Researcher: How does a small helical binder cover exposed leucines and phenylalanines while also satisfying the charged and polar groups around them? That is the problem at this site on a DUF3806 domain-containing protein from Bacteroidota.

The target sequence is: MKELDDLAESVRTKLNLKYDANSVKFIEGFIERNKGSFEKEEYQGLINSLGSFLGKCIIENYGGQWELNENGSVAIAFDKNNKAYPFAKVSKQFENGLADSIYSFYGVIPTVFKLDKKKKPWWKF

The starting minibinder, 87 residues long, is: MSPKSQILFLLDILKMIPKPSKKVVKQFAKQAEELVAEALGGEEAAEAALDGAKKALQAAIDAKEKVSEEAYIKYFERAVEIVEKKQ

This is the structural model for those sequences.
């Protein structure tokens, strides 16, 4: 888990990015222009690097934590039943294009997982 | 994102790939040329401004199976220089 944070921070600094939606949109544009151009080894490295960055964007802005599932998949877990899969999503956009947009995925996370409940006055109504 | 920032992003991605393939380098070089064309207002102007750098990059690509950082960095630096002079 520390390794994923370190990788994300290395990607952020090397690419001069911020952990924000604009950087996710910029990475999406890069994926769209370059899907189909990479050899197998290059794809896996990019998925690992860009997926860690996307996952860190989620953690920093929406919460959750890195979790390694029993099947070997890596998630951002908000709770036991609510997990986002940034590595898989990056991989899907390389494969399927905008049908699997990482920018759209990132933008809907609070709504889909009902996360933005800070200072929610549940007693007011 | 400015054309300059987008060209630098491509260069930084290449630096993250150990020994990038000819295919990736050519694809990123084409995208950098398109960004130069956006900054200069035309494909013909970009082609002319990058002609020497493209020939040097192609010669380096033809000489080796994998592309070293030394070989591609000069092309992307030239592309950045062109878009900076436009401003």
């Amino acid at each position: 888990m520390k390794e994923l944070d370190d990788l994300a921070e290395s990607v952020r600094t090397k690419l001069n990015l911020k952990y924000d939606a604009n950087s996710v949109k910029f990475i999406e544009g890069f994926i769209e222009r370059n899907k189909g151009s990479f050899e197998k080894e290059e794809y896996q490295g990019l998925i690992n690097s860009l997926g860690s960055f996307l996952g860190k964007c989620i953690i920093e802005n929406y919460g959750g934590q890195w979790e390694l599932n029993e099947n070997g998949s890596v998630a951002i877990a908000f709770d036991k039943n609510n997990k986002a899969y940034p590595f898989a999503k990056v991989s899907k956009q390389f494969e399927n294009g905008l049908a699997d947009s990482i920018y759209s995925f990132y933008g809907v996370i609070p709504t889909v997982f009902k996360l933005d409940k800070k200072k929610k006055p549940w007693w007011k109504f | 994102m400015s054309p300059k920032s987008q060209i630098l992003f491509l260069l930084d991605i290449l630096k993250m790939i150990p020994k990038p393939s000819k295919k990736v380098v050519k694809q990123f070089a084409k995208q950098a040329e398109e960004l130069v064309a956006e900054a200069l207002g035309g494909e013909e102007a970009a082609e002319a401004a990058l002609d020497g750098a493209k020939k040097a990059l192609q010669a380096a690509i033809d000489a080796k199976e994998k592309v070293s950082e030394e070989a591609y960095i000069k092309y992307f630096e030239r592309a950045v220089e062109i878009v900076e002079k436009k401003q």

Modeller: Every structure and every change in binding discussed here is a prediction, with no measurement behind it.

Researcher: What does D12N do in the binder's first helix?

Modeller: It outperforms the start in silico by a wide margin and becomes the current lead. The aspartate rests against target K14 and L15 without forming a salt bridge. Asparagine stays against K14 and hydrogen-bonds to its backbone. The likely advantage is that an amide can donate a hydrogen bond to a backbone carbonyl, which a carboxylate cannot.

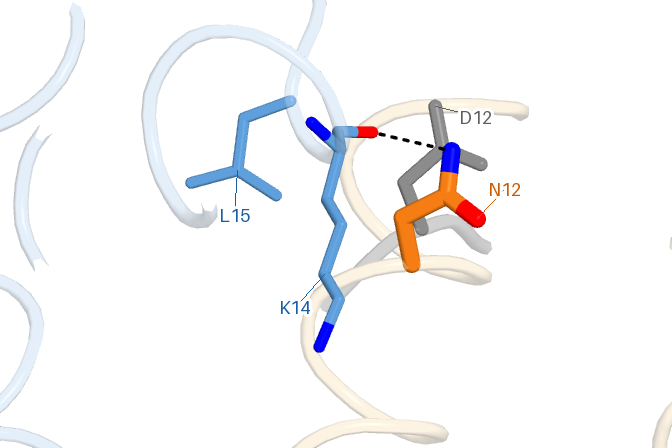
Binder D12N beside target K14 and L15, with the old side chain gray, the new one orange and target residues blue. In every panel, a dashed line is a polar contact in that particular model; the discussion ignores those that don't recur across predictions.

Researcher: And F9Y, in the same helix?

Modeller: That variant underperforms badly in silico. Binder F9 sits among target L15, L17, F26 and F30, whereas tyrosine yields no reliable model of the complex. Its hydroxyl is probably costly to bury in such oily surroundings.

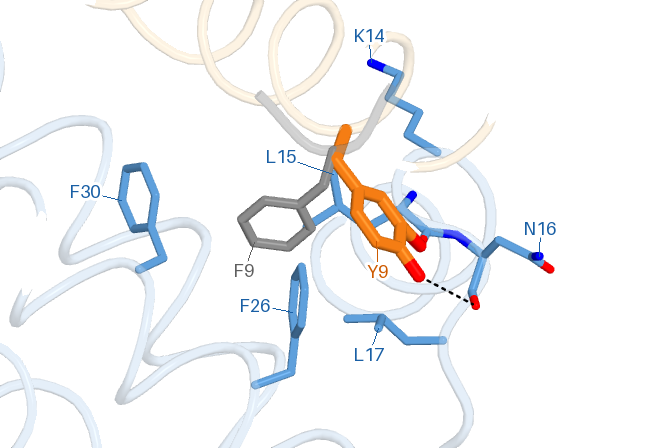
Binder F9Y among target L15, L17, F26 and F30.

Researcher: What about Q31F, in the second helix?

Modeller: It also underperforms heavily. The glutamine hydrogen-bonds to target N34, something a phenyl ring cannot do. With no trustworthy placement for the variant, though, the cause stays uncertain.

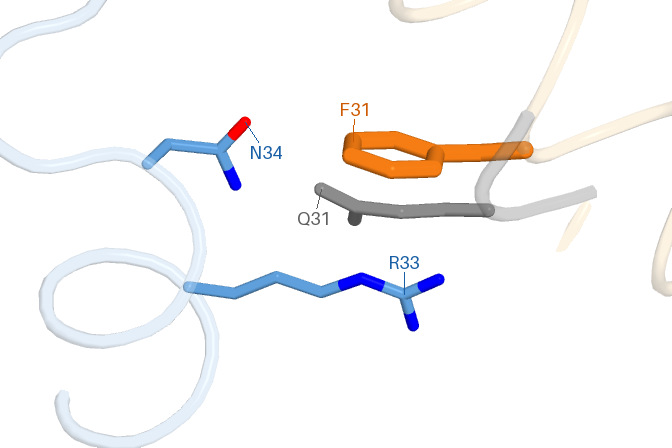
Binder Q31F near target R33 and N34.

Researcher: How does V24L fare, earlier in that helix?

Modeller: It strongly outperforms the current lead in silico and is carried forward with D12N. Valine reaches only target F38, while leucine spans S37, F38 and E42. Elsewhere, binder M16 gains target K14 and L46, and binder Q27 meets target S37, although binder N12 loses its packing against K14. The longer side chain seems to fill this edge better and help its neighbours settle.

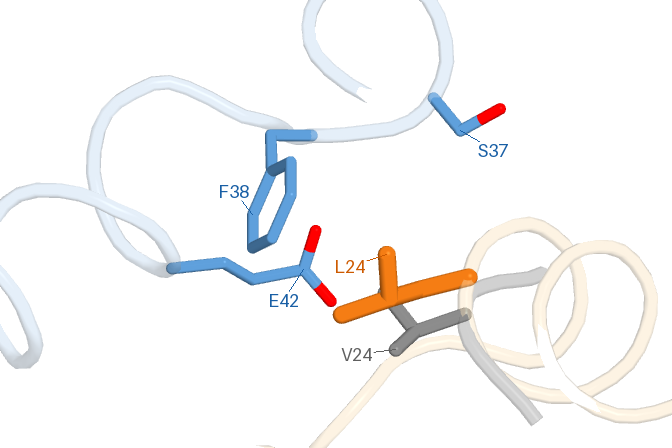
Binder V24L with target S37, F38 and E42.

Researcher: Suppose L10P, P20Y, L24E and Q31L come together.

Modeller: The combination underperforms severely, with no dependable bound structure. Proline may distort the first helix where binder L10 meets target F30, and L24E puts a charge beside target F38. Q31L removes a hydrogen bond to target N34, while P20Y alters a loop that only grazes target E42. No single mutation can be blamed.

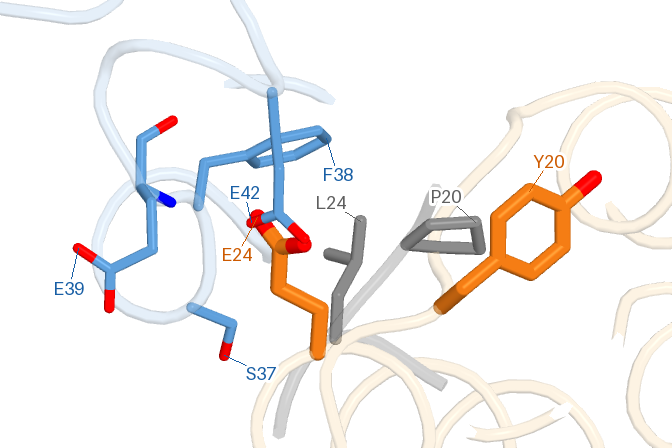
Binder L24E and P20Y, laid onto the earlier design's pose, near target S37, F38, E39 and E42.

Researcher: What happens with Q31E alone?

Modeller: In silico it underperforms by a long way. Glutamate keeps the hydrogen bond to target N34 and adds a salt bridge to R33, which looks attractive locally. But binder M16 loses target K14 and L46, and binder I17 also loses L46. In this background, the new charge pair may come at the expense of packing elsewhere.

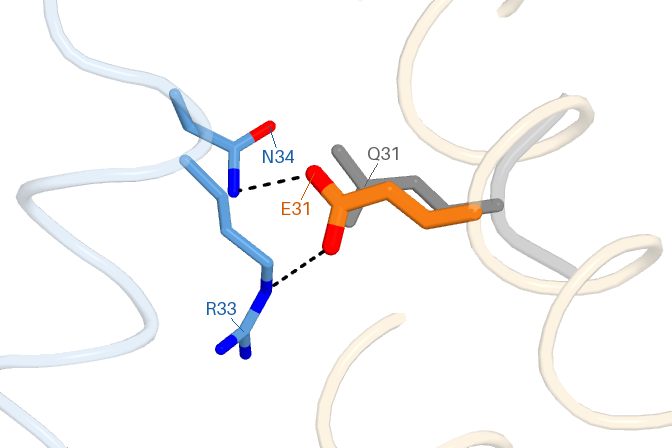
Binder Q31E beside target R33 and N34.

Researcher: And F28L, one helical turn back?

Modeller: It underperforms the current lead. Binder F28 lies against target F30, N34 and F38. Leucine only brushes F30 and N34 and no longer reaches F38. Binder Q27 gains a hydrogen bond to N34, apparently too little here to repay the lost aromatic surface.

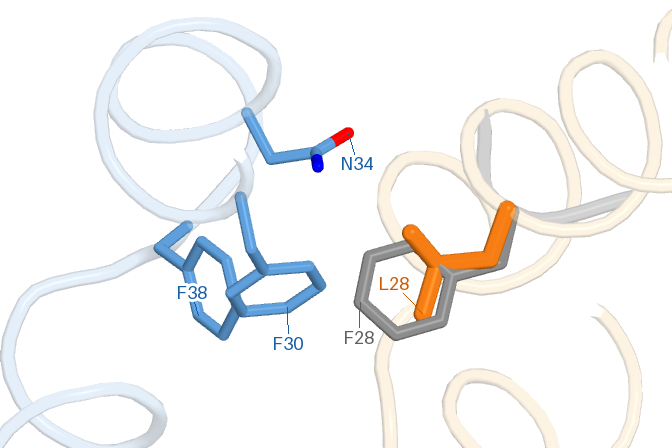
Binder F28L with target F30, N34 and F38.

Researcher: What does S5E do, near the start of the first helix?

Modeller: It roughly matches the current lead in silico and is not kept. Both serine and glutamate merely skim target N16, which fits a peripheral position. Binder I17 loses its contact with target L46, at no evident cost.

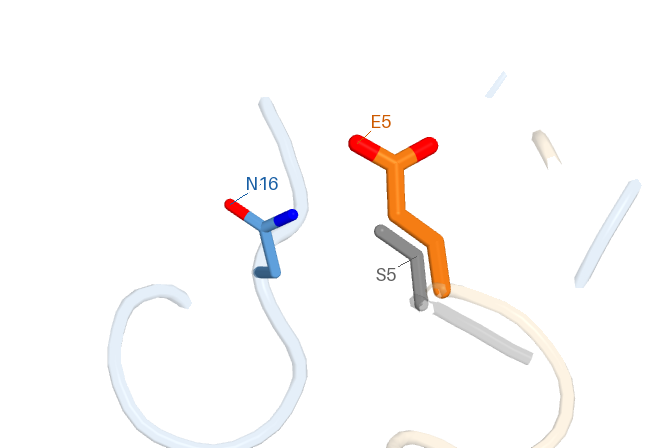
Binder S5E near target N16.

Researcher: How about F9M?

Modeller: Methionine underperforms sharply, and the complex cannot be modelled with confidence. It is hydrophobic but flexible, so I infer that target L15, F26 and F30 favor the flat, rigid shape of a phenyl ring as well as its lack of polarity.

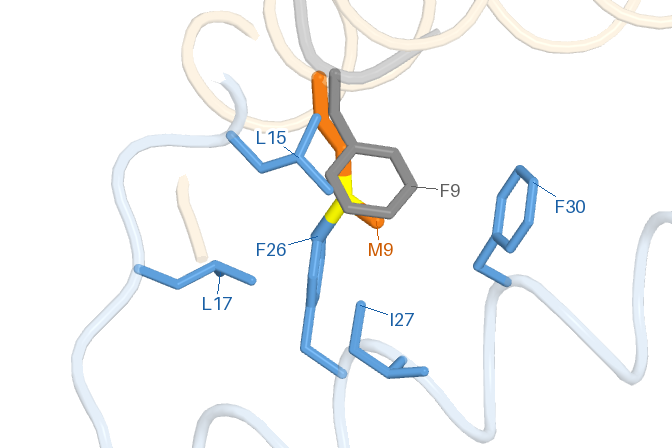
Binder F9M among target L15, L17, F26, I27 and F30.

Researcher: Take M1L, L10Y, I13L and K19N as a set.

Modeller: Together they underperform in silico. Binder L1 and L13 keep their predecessors' partners, and loop position 19 makes no lasting contact either way. Binder Y10 stays on target F30 and adds hydrogen bonds to R33 and N34, while binder Q27 also bonds to N34. However, binder M16 and I17 both lose target L46, and I17 loses E42 too. The lost packing may outweigh the polar gains, but its source within the set is unclear.

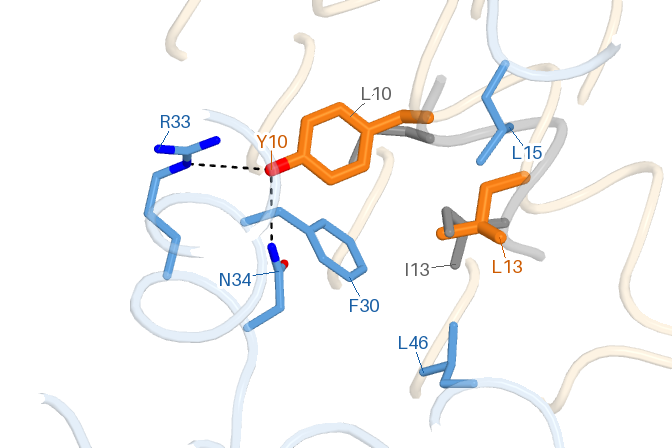
Binder I13L and L10Y with target L15, F30, R33, N34 and L46.

Researcher: And Q6Y, M16Y, K23Q and L24V?

Modeller: This variant greatly underperforms and has no credible docked arrangement. It undoes the helpful leucine at binder position 24. It also puts bulky rings where binder Q6 meets target F26 and where binder M16 fits among target K14, L15 and L46, and replaces the lysine that bonds to the backbone of target G36. Their separate effects are unresolved.

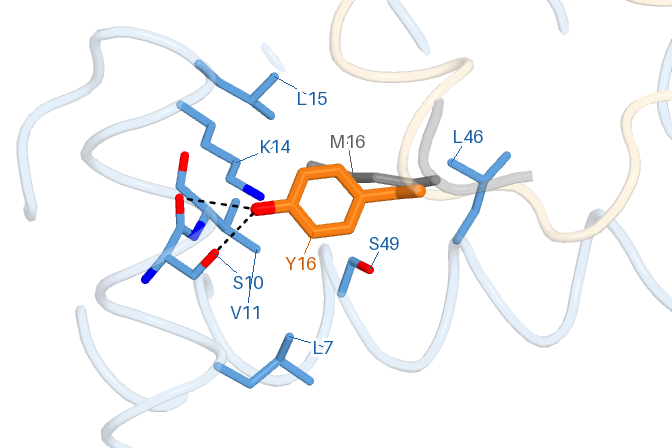
Binder M16Y near target V11, K14, L15, L46 and S49.

Researcher: What of M1L, F9I, K23T and Q27H?

Modeller: They underperform by a large margin, leaving the binding mode uncertain. F9I removes the ring from the target's hydrophobic patch, threonine is probably too short to reach target G36 as lysine does, and Q27H changes a contact with target S37. The other position 9 variants make F9I a suspect, without proving it responsible.

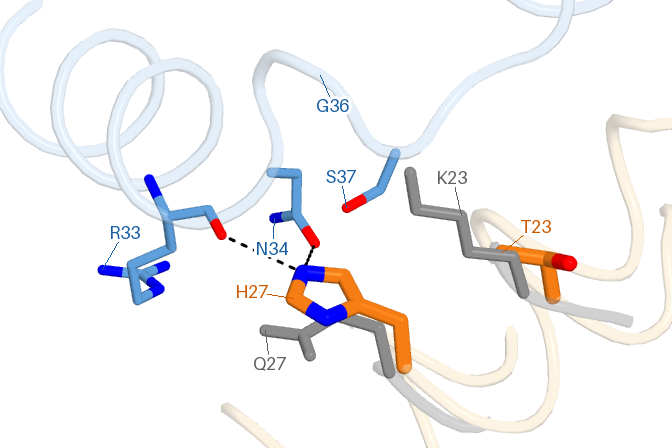
Binder Q27H and K23T near target R33, N34, G36 and S37.

Researcher: How does I17Q do, in the loop after the first helix?

Modeller: It underperforms in silico. Isoleucine touches target E42 and L46, while glutamine retains only E42. Binder M16 also comes away from target K14 and L46, although binder S21 picks up target E39. A nonpolar side chain here plausibly helps cover L46.

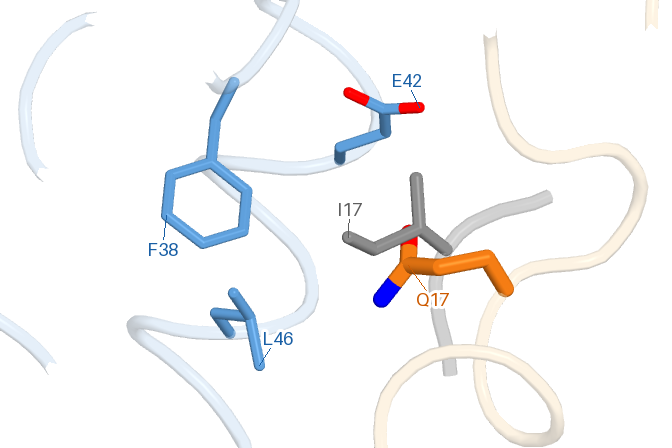
Binder I17Q with target F38, E42 and L46.

Researcher: And N12L?

Modeller: Leucine underperforms drastically, and no convincing complex emerges. It is close to asparagine in size but cannot make the side-chain hydrogen bond to the backbone of target K14. That supports the idea that this position needs a donor.

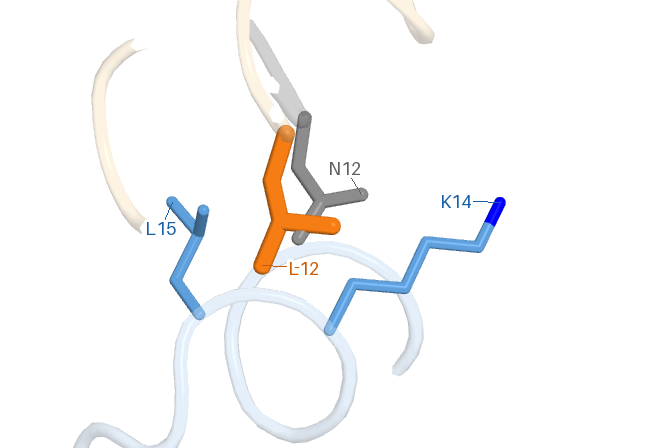
Binder N12L beside target K14 and L15.

Researcher: Consider Q27R, L35E, V67K and S68T.

Modeller: In silico, that set underperforms steeply. Binder R27 hydrogen-bonds to target S37, and binder N12 regains packing against target K14, but binder K23 loses both target G36 and S37. Arginine may be displacing the nearby lysine, though it is not tested alone. Binder E35 scarcely reaches target R33, and loop positions 67 and 68 make no persistent contact.

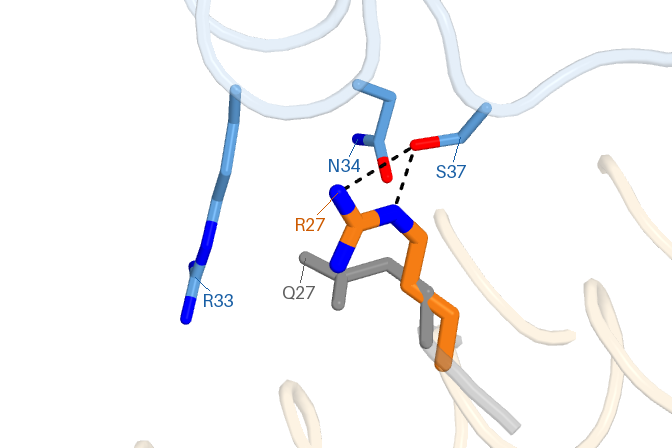
Binder Q27R near target R33, N34 and S37.

Researcher: What about F9V, L10W, N12L and F28Y?

Modeller: The variant underperforms very substantially and cannot be placed reliably on the target. Binder F9, L10 and F28 all touch target F30, so the surface around that ring is reshaped at once. N12L, already damaging alone, also removes the bond to the backbone of target K14.

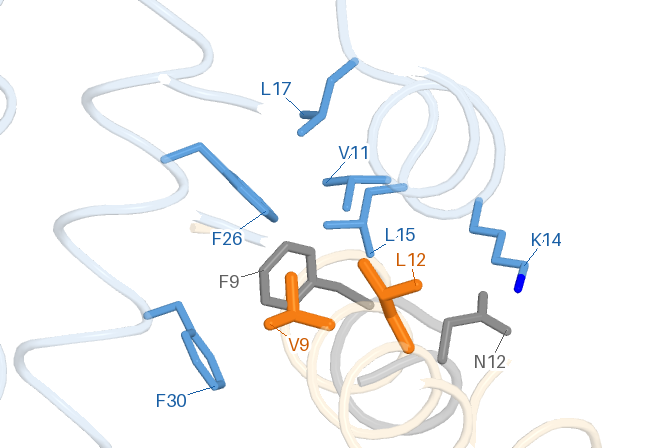
Binder F9V and N12L with target K14, L15, F26 and F30.

Researcher: And M16R, Q31D, A53S and I82L?

Modeller: These underperform heavily in silico, again without a well-defined complex. Arginine brings a positive charge toward target K14, L15 and L46, and aspartate may be too short to bond to target N34. Binder A53 and I82, in the third and fourth helices, lie outside the interface, so any effect there presumably acts through the fold. The contributions cannot be separated.

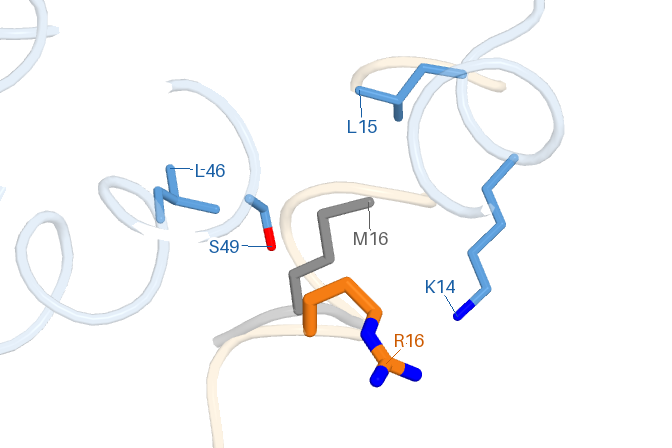
Binder M16R, laid onto the earlier design's pose, near target K14, L15, L46 and S49.

Researcher: What about S5E, V25I, F28L and Q31E?

Modeller: This set outperforms the current lead in silico and replaces it. Binder E5 now hydrogen-bonds to target N16, binder L28 sits against target F30 and N34, and binder E31 forms a salt bridge with target R33 while bonding to N34. Elsewhere, binder M16 gains target V11, binder I17 gains target F38, and binder Q27 bonds to N34.

Individually, S5E is neutral and both F28L and Q31E underperform, so the effects are not additive. This time the salt bridge comes without losing the packing around target L46. Perhaps the smaller L28 and the new I25, which has no stable target contact, let the binder's helices seat differently, but no one mutation earns the credit.

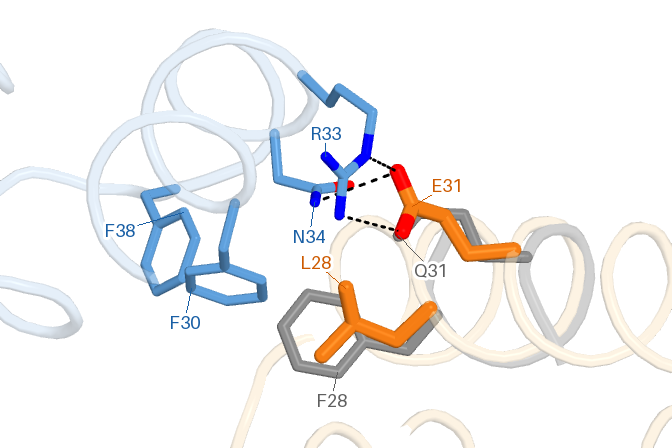
Binder F28L and Q31E with target F30, R33, N34 and F38.

Researcher: And F9G on that background?

Modeller: It underperforms by a wide margin, with no reliable bound model. Glycine leaves nothing to fill the space among target L15, F26 and F30, and may loosen the helix as well.

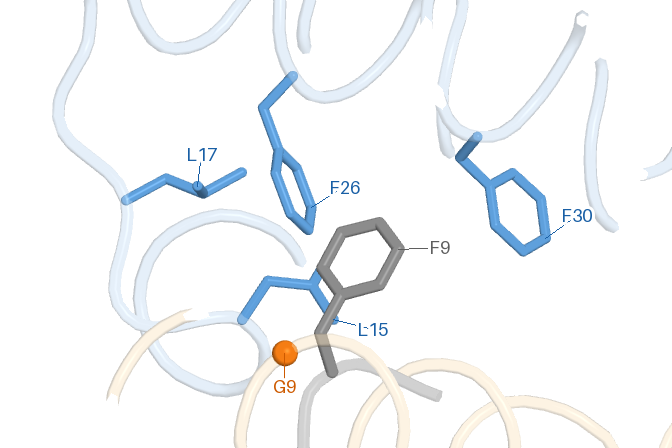
Binder F9G among target L15, L17, F26 and F30.

Researcher: Which design comes out best overall?

Modeller: The one carrying S5E, D12N, V24L, V25I, F28L and Q31E. It far outperforms the start in silico, and its interface is predicted with confidence.

Its sequence is: MSPKEQILFLLNILKMIPKPSKKLIKQLAKEAEELVAEALGGEEAAEAALDGAKKALQAAIDAKEKVSEEAYIKYFERAVEIVEKKQ

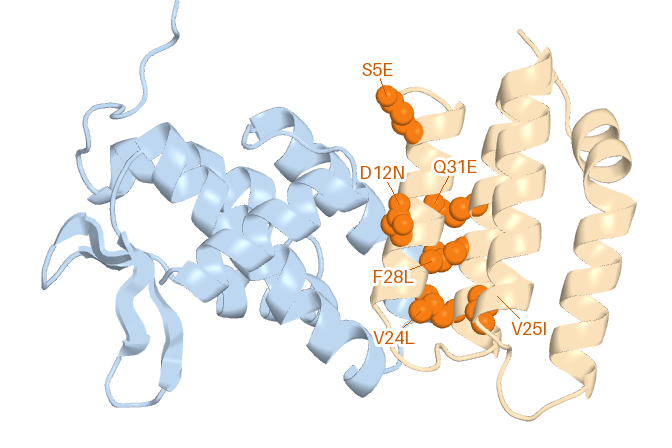
The whole final complex, with the target pale blue, the binder pale orange and side chains that differ from the start as orange spheres.

Researcher: So what does this target want from a binder?

Modeller: The predictions favor a hydrophobic centre, with binder F9 against target L15, F26 and F30, supported by binder L10 and I13. Nonpolar M16 and I17 on the binder cover target L46, and leucine suits position 24 better than valine beside target F38.

Around that centre, they favor well-placed hydrogen bonds: binder N12 to the backbone of target K14, binder K23 to the backbone of target G36, and binder S21 to target E42. Binder L28 and E31 are favored only as part of the set with E5 and I25; changed one at a time, those positions do better as phenylalanine and glutamine.

The predictions argue against replacing F9, even with tyrosine or methionine, removing the donor at position 12, or making position 17 polar. They also caution against judging a new salt bridge or hydrogen bond in isolation, since variants that gain one while losing packing on target L46 repeatedly underperform.